Engineer: What surface of the target does the binder cover?

Analyst: A mostly helical face of a J domain-containing protein from Verrucomicrobiales, where aromatic side chains lie among charged and polar ones, with a loop alongside. All structures and changes in binding here are computed, not measured.

Engineer: The target sequence is MANGQDYFSVLGLERRVDLDLGNLQQSYDRRCREVHPDNGGAREDFEVVREAFFTLQSPARRLRHWLETSGIEGTNRGSVPALVADRFEEINSLLQDSETVAQRHRNAQSALVRSMAEAEGLTLQGRLADVREEVAEAAGKLVSRFGNFDRLGPARVAEEAGETVRALTFLEKWEEQLRTAWARAGCW

The starting minibinder is MDEFVEDFFKLFNEFLKEMLKNPEKLDAEIFDEAFDLRDEVITDGTESPDIDLEELYEKFLER

Modelled complex:
Amino acid sequence: MANGQDYFSVLGLERRVDLDLGNLQQSYDRRCREVHPDNGGAREDFEVVREAFFTLQSPARRLRHWLETSGIEGTNRGSVPALVADRFEEINSLLQDSETVAQRHRNAQSALVRSMAEAEGLTLQGRLADVREEVAEAAGKLVSRFGNFDRLGPARVAEEAGETVRALTFLEKWEEQLRTAWARAGCW
Amino acid sequence: MDEFVEDFFKLFNEFLKEMLKNPEKLDAEIFDEAFDLRDEVITDGTESPDIDLEELYEKFLER
């Protein structure tokens, strides 16, 4: 409690992990106006408001923060949930394949080699889009637990919520990587 | 530069293989940081001076 900032309080939000992103945005916009230097706000308060927004915008970081501000720490450590472990090789191999094709395209010494890499990139783009959708669905299923976490409270759900933090952390990172790879394949 | 990039991805692939063999030891922070380093090498051809992949891999192996 005393050793960390409560980002829900920073944004004037109820302490709930099942958070409406529209309400989050509205609170962020209001707080930014209140702490803006043009309105007499303190310099470092603006940075705290920004950190609160970006933390609470991420389901994984929001849930972790919700647990930590309740005295439950270490949730980012522990076994890899089966949801993640079952997909680990497929997703990471796909990301590696995407890099290999991008390197081949970037280093191409002939139009033929470049064209072959571009064709391979289009195939990968379809696979990337499919996997992005699967990752989003898995993340959405985990986020759907947040209402129950709020109802039961952090102490009662600590183990399940901790596992959920770990799973969402992997899924959110994969979404970032998959989105970047997908966009890159479209820009050759 | 190309030699560094090739060596980086060789080690990165070995690191991924070790993660798959020992998924119960994987720390979400280690995973996230490893991919941040990968993104830097992809974009810039170099690693951040704060930590490198060899240090991260050794941290993972120590359990």
């Amino acid at each position: 409690m005393a050793n960390g900032q409560d980002y829900f309080s920073v944004l004037g939000l109820e302490r709930r992990v099942d958070l409406d992103l529209g309400n989050l945005q509205q609170s962020y916009d209001r707080r930014c106006r209140e702490v803006h230097p043009d309105n007499g706000g303190a310099r470092e308060d603006f940075e705290v408001v920004r950190e609160a927004f970006f933390t609470l915008q991420s389901p994984a970081r929001r849930l972790r923060h919700w647990l930590e501000t309740s005295g439950i720490e270490g949730t980012n450590r522990g076994s890899v949930p089966a949801l993640v472990a079952d997909r680990f090789e497929e997703i990471n191999s796909l990301l590696q394949d995407s890099e290999t094709v991008a390197q081949r395209h970037r280093n191409a010494q002939s139009a033929l080699v470049r064209s072959m890499a571009e064709a391979e990139g289009l195939t990968l783009q379809g696979r990337l889009a499919d996997v992005r959708e699967e990752v989003a669905e898995a993340a959405g299923k985990l986020v759907s637990r947040f209402g129950n976490f709020d109802r039961l409270g952090p102490a009662r759900v600590a183990e399940e919520a901790g596992e959920t933090v770990r799973a969402l952390t992997f899924l959110e990172k994969w979404e970032e990587q998959l989105r970047t790879a997908w966009a890159r394949a479209g820009c050759w | 530069m190309d030699e560094f990039v090739e060596d980086f991805f060789k080690l990165f692939n070995e690191f991924l293989k070790e993660m798959l063999k020992n998924p119960e030891k994987l720390d979400a922070e280690i995973f996230d940081e490893a991919f941040d380093l990968r993104d830097e090498v992809i974009t810039d051809g170099t690693e951040s001076p704060d930590i490198d992949l060899e240090e991260l891999y050794e941290k993972f192996l120590e359990r």

Each variant makes swaps in the parent sequence, the best binder so far. What happens with F9L/N13Q/L20F/E29N?

Analyst: In the binder's first helix, Phe9 grazes the target's Gln96 and Gln103, Asn13 grazes Gln96, and Leu20 rests on Phe88 and Glu89. Glu29, in the second helix, hydrogen-bonds to target Asn76. The modelled interaction gets stronger, and all four swaps enter the parent sequence. Leu9 now meets target Glu99, Gln13 lies against Gln96, Phe20 covers Ala85 and Phe88, and Asn29 keeps the hydrogen bond. Closer packing may explain it, though no swap is isolated.

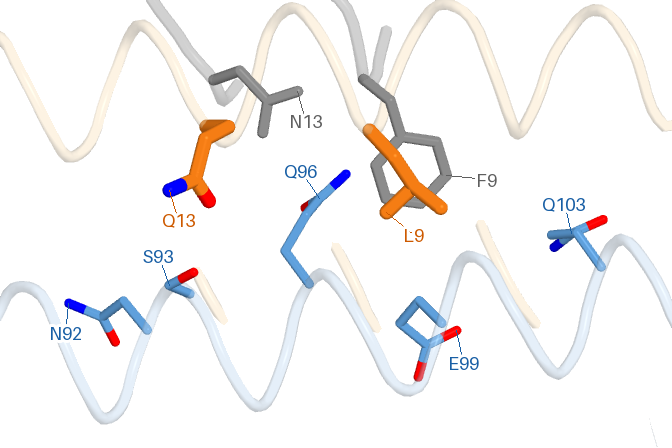
F9L and N13Q near target Gln96, Glu99 and Gln103, with old side chains gray, new ones orange and target residues blue. Each close-up shows one of several predicted models, with close polar atoms joined by dashes; the discussion ignores those that don't recur across predictions.

Engineer: What about M1K/K10I/F20V/D39S?

Analyst: Binder Met1 touches target Asn107, Lys10 brushes Gln96, Phe20 covers Ala85 and Phe88, and Asp39 hydrogen-bonds to Gln177. The variant ranks worse and is dropped, with no reliable placement on the target. Valine may be too short to replace the ring, but the other swaps could contribute.

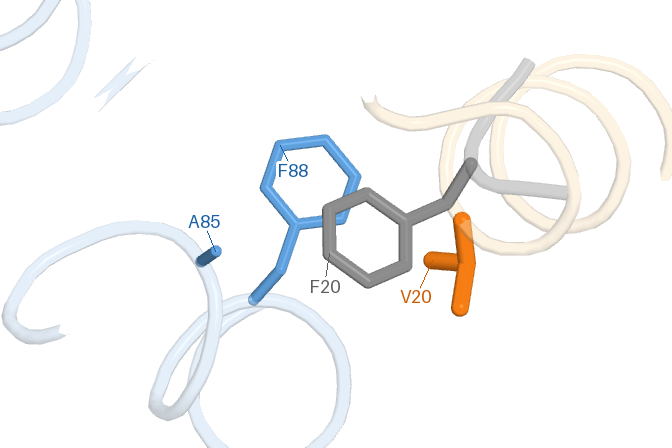
F20V beside target Ala85 and Phe88.

Engineer: And L9Y/F35I?

Analyst: Binder Leu9 touches target Glu99, while Phe35, in the second helix, lies across Leu95, Lys173 and Gln177. The predicted loss is large, so the parent sequence stays. The binding arrangement is uncertain; isoleucine perhaps cannot span what the flat ring covers, or tyrosine crowds position 9.

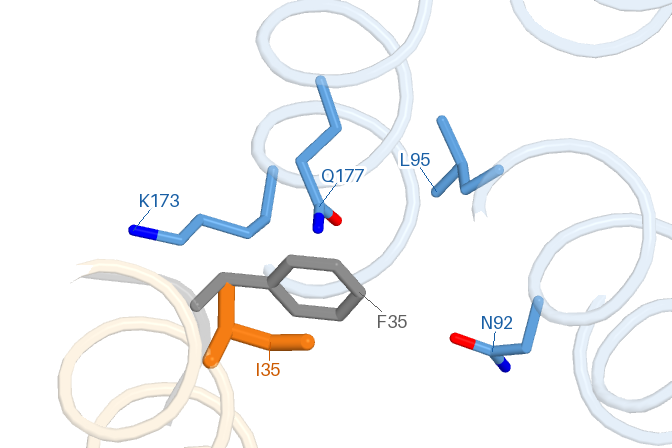
F35I among target Asn92, Leu95, Lys173 and Gln177.

Engineer: How does L16H/E24N fare?

Analyst: Binder Leu16 sits against target Phe88 and Asn92, and Glu24, in the loop after the first helix, skims Gly78 and Ser79. The pair is expected to hurt and is set aside. No dependable complex emerges. Leucine has more contact to lose, which makes the histidine my suspect.

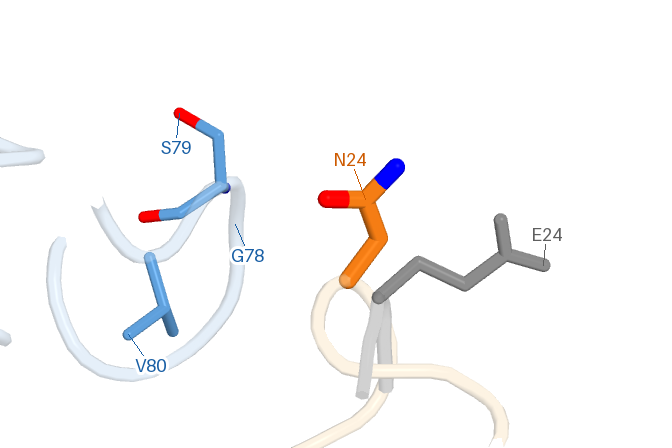
E24N near target Gly78, Ser79 and Val80.

Engineer: What does L9F/L16E do?

Analyst: It replaces the binder leucines touching target Glu99 and the Phe88 and Asn92 pair. By the model, this variant is much less likely to bind, and it is discarded. Its position is unresolved, but a carboxylate beside Phe88 could be costly to strip of water.

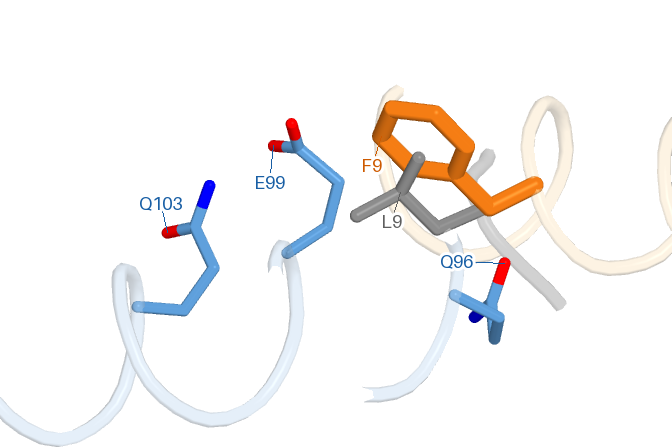
L9F near target Gln96, Glu99 and Gln103, with the variant overlaid on the earlier design's pose.

Engineer: What about A28Y/K59E?

Analyst: Binder Ala28, starting the second helix, nestles against target Thr169 and Phe170 and makes a backbone hydrogen bond with Asn76. Lys59, in the third helix, has no lasting target contact. The variant ranks far worse and is not kept. It finds no convincing fit, plausibly because tyrosine overfills the alanine's space.

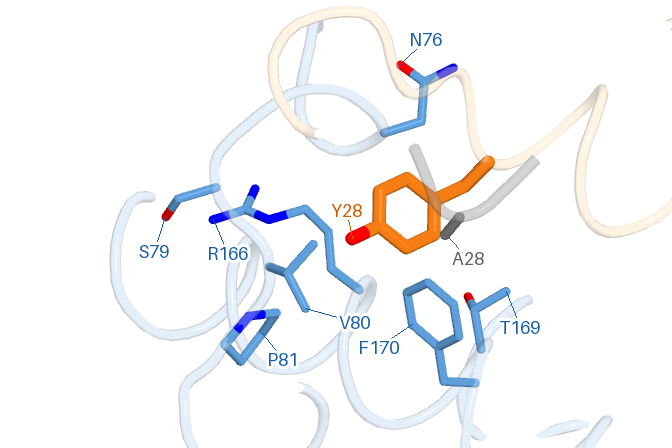
A28Y among target Asn76, Arg166, Thr169 and Phe170.

Engineer: And N29D alone?

Analyst: Binder Asn29 touches and hydrogen-bonds to target Asn76. The swap gives a predicted gain and joins the parent sequence. Asp29 still touches Asn76 and forms a salt bridge with target Arg64, while binder Asp27 picks up a hydrogen bond to Asn76. Aspartate adds charge with almost no change in shape, so the charge pairing probably outweighs some lost first-helix packing.

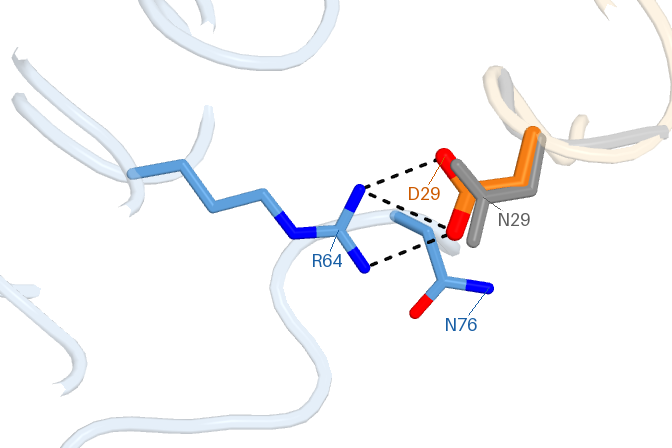
N29D with target Arg64 and Asn76.

Engineer: How about L9R/F31M?

Analyst: Binder Leu9 lies on target Glu99, and Phe31 sits among Phe88, Phe170, Lys173 and Trp174. The modelled interaction gets much weaker, so neither swap stays. Without a trustworthy arrangement, I can only suggest that flexible methionine fills this aromatic patch poorly, or that arginine disturbs position 9.

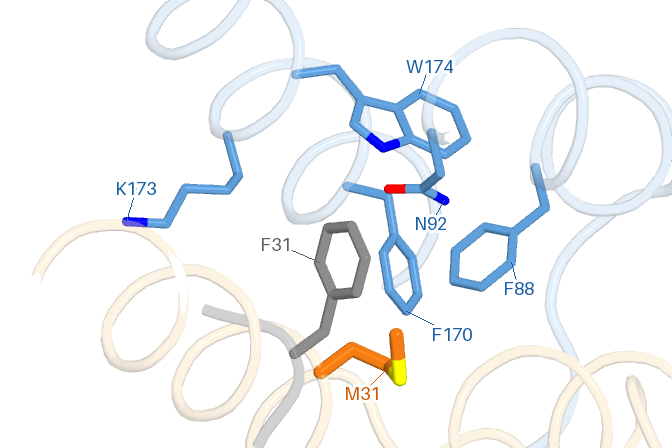
F31M among target Phe88, Phe170, Lys173 and Trp174.

Engineer: What does L16H do by itself?

Analyst: In the current parent sequence, Leu16 touches target Asn92. The swap ranks far worse and is rejected. His16 still touches Asn92, but binder Leu9 leaves target Glu99, and Leu26 loses its backbone hydrogen bond with Gly78. The rigid ring may unsettle the fit, though the local contact doesn't explain so large a drop.

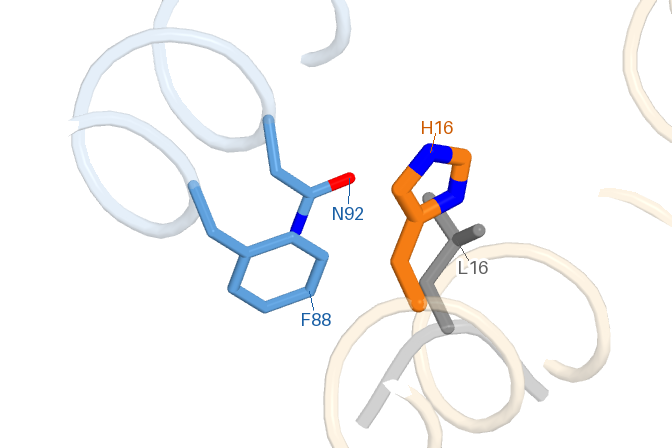
L16H beside target Phe88 and Asn92.

Engineer: And F31I/D32E?

Analyst: Binder Phe31 occupies the patch around target Phe88, Phe170 and Trp174, and Asp32 forms a salt bridge with Lys173. The predicted gain is large, and both swaps carry forward. The binder shifts: Ile31 settles on target Arg166, Thr169 and Phe170, while Glu32 pairs with Arg61 and still touches Lys173. Binder Leu16 and Lys17 now meet Phe88. A compact, branched hydrophobe and a longer acid may together allow a better seating, but their shares cannot be separated.

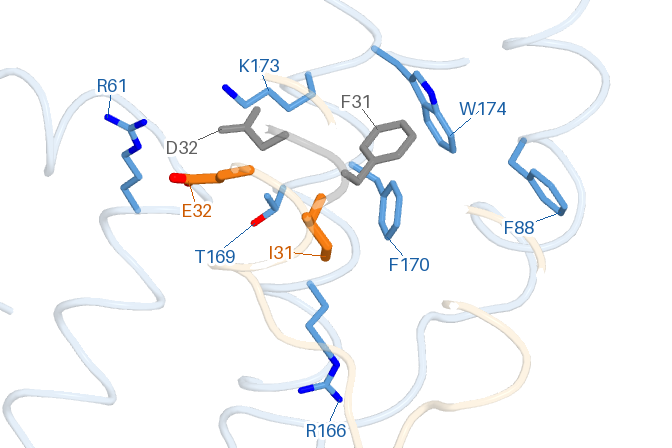
F31I and D32E with target Arg61, Arg166, Thr169, Phe170 and Lys173.

Engineer: What about K17Q?

Analyst: Binder Lys17 leans on target Phe88 and forms a salt bridge with Glu89. The variant ranks about the same, so lysine stays. Gln17 keeps the Phe88 contact without the bridge, suggesting that this charge pair adds little.

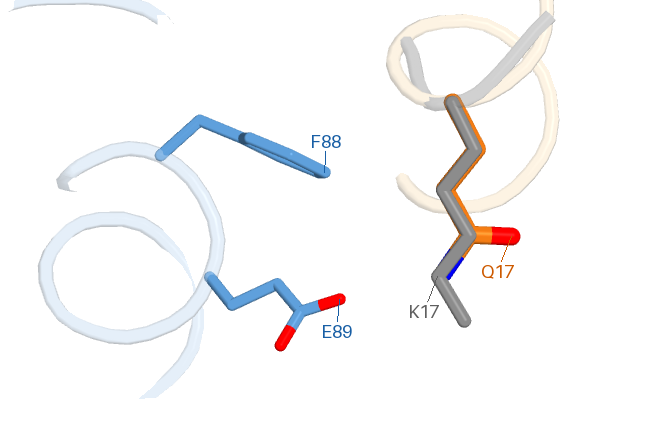
K17Q beside target Phe88 and Glu89.

Engineer: How does L16F/F35D come out?

Analyst: Binder Leu16 touches target Phe88, and Phe35 now spans Phe170, Lys173, Trp174 and Gln177. This variant is far less likely to bind, by the model, and is dropped. No clear binding mode appears. Aspartate probably strips away hydrophobic cover, though a ring at position 16 may also fit badly.

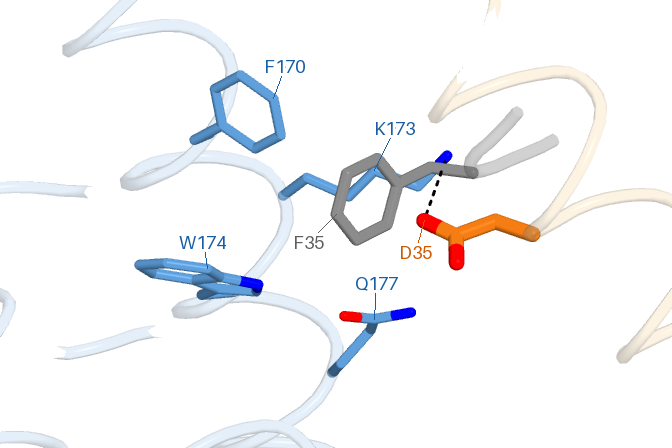
F35D among target Phe170, Lys173, Trp174 and Gln177.

Engineer: And P23G/R63P?

Analyst: Pro23, in the binder's loop, lies against target Gly78 and Ser79, with a backbone hydrogen bond to Gly78. Terminal Arg63 touches target Arg77 despite their like charges. The pair is expected to hurt badly and is left out. The placement is doubtful; glycine may loosen a loop that proline holds in shape.

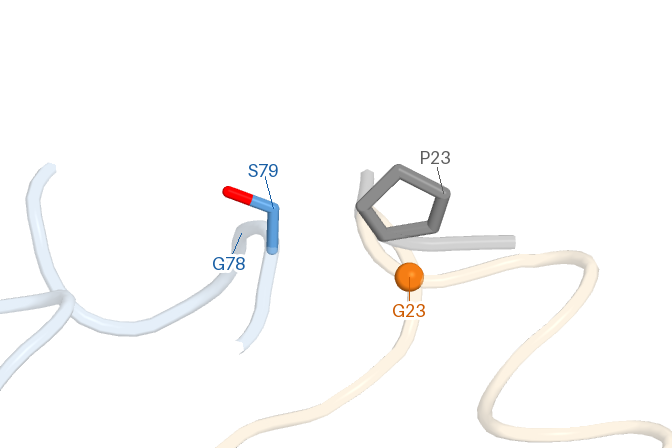
P23G beside target Gly78 and Ser79.

Engineer: What happens with V5I/L16Q?

Analyst: Binder Val5 has no consistent target contact, and Leu16 rests on target Phe88. The modelled interaction gets stronger, so the parent sequence takes both. Ile5 also lacks steady contact, while Gln16 keeps Phe88 and hydrogen-bonds to target Asn92. Neutral, flexible glutamine may suit this partly polar spot better than a ring or an acid. However, the surroundings have shifted since the histidine and glutamate variants, and Ile5 could contribute.

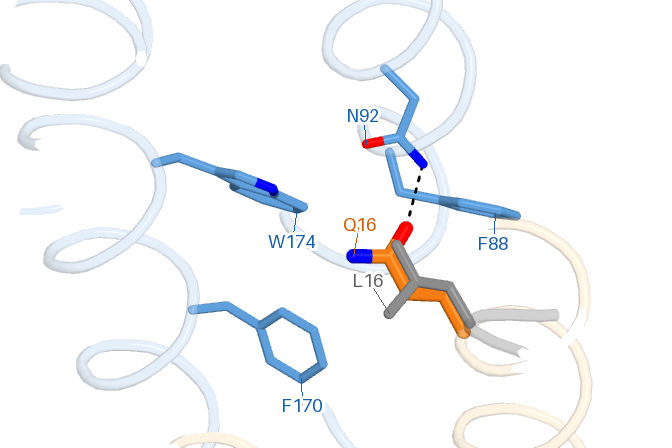
L16Q among target Phe88, Asn92, Phe170 and Trp174.

Engineer: What about K17E/L26A/D36Y/I42W?

Analyst: Binder Lys17 touches target Phe88, Leu26 makes a backbone hydrogen bond with Gly78, Asp36 pairs with Lys173, and Ile42 touches Glu99. The result is a large predicted loss, and none is kept. Glu17 and Trp42 retain those contacts, but Ala26 only grazes target Arg166, Tyr36 has no steady partner, and binder Pro23 loses its hold on Gly78. Losing the loop's anchors and the salt bridge probably outweighs new contacts with target Trp174.

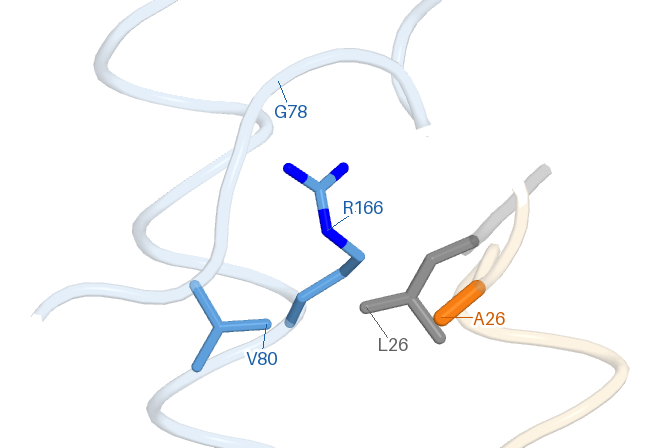
L26A near target Gly78, Val80 and Arg166.

Engineer: And E24P/I31N?

Analyst: Binder Glu24 brushes target Arg77, and Ile31 sits on Arg166, Thr169 and Phe170. The variant ranks far worse, leaving the parent sequence unchanged. No credible complex is predicted. Asparagine may be too polar for that site, or proline may distort the loop.

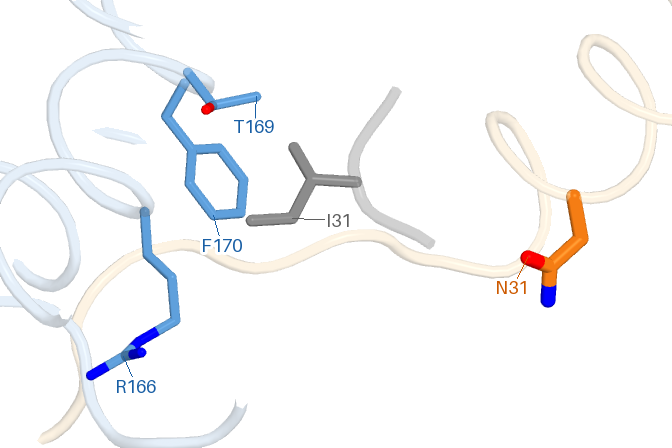
I31N near target Arg166, Thr169 and Phe170, with the variant overlaid on the earlier design's pose.

Engineer: Which design is best overall?

Analyst: The one carrying V5I/F9L/N13Q/L16Q/L20F/E29D/F31I/D32E. It ranks far better than the start, and its predicted interface is confident.

Its sequence is MDEFIEDFLKLFQEFQKEMFKNPEKLDADIIEEAFDLRDEVITDGTESPDIDLEELYEKFLER

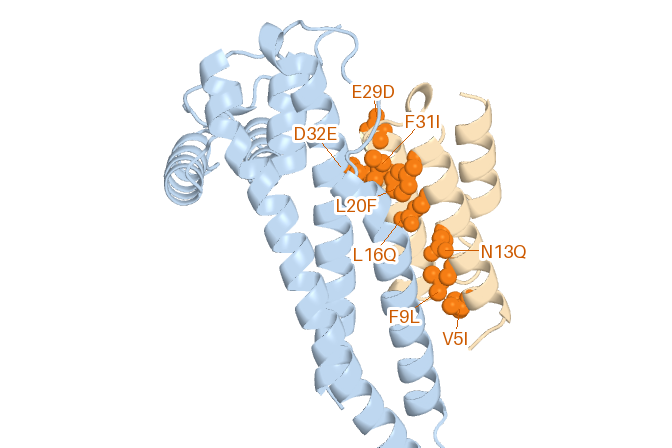
The whole final complex, with the target pale blue, the binder pale orange and side chains that differ from the start as orange spheres.

Engineer: So what does this target want from a binder?

Analyst: The predictions favor hydrophobic cover around the target's Phe88, Phe170 and Trp174, supplied by phenylalanines at binder positions 20 and 35 and isoleucine at 31. Beside that core, they favor glutamines at 13 and 16, which touch Phe88 and hydrogen-bond to Asn92. Binder acids at 29, 32 and 36 pair with the target's Arg64, Arg61 and Lys173, and the backbones of binder Pro23 and Leu26 hold its Gly78.

The predictions argue against histidine at binder position 16. More tentatively, since these swaps come with others, avoid an acid or another ring at 16, bulk at 9 or 28, smaller side chains at 20 or 35, a polar one at 31, and changes that loosen the loop.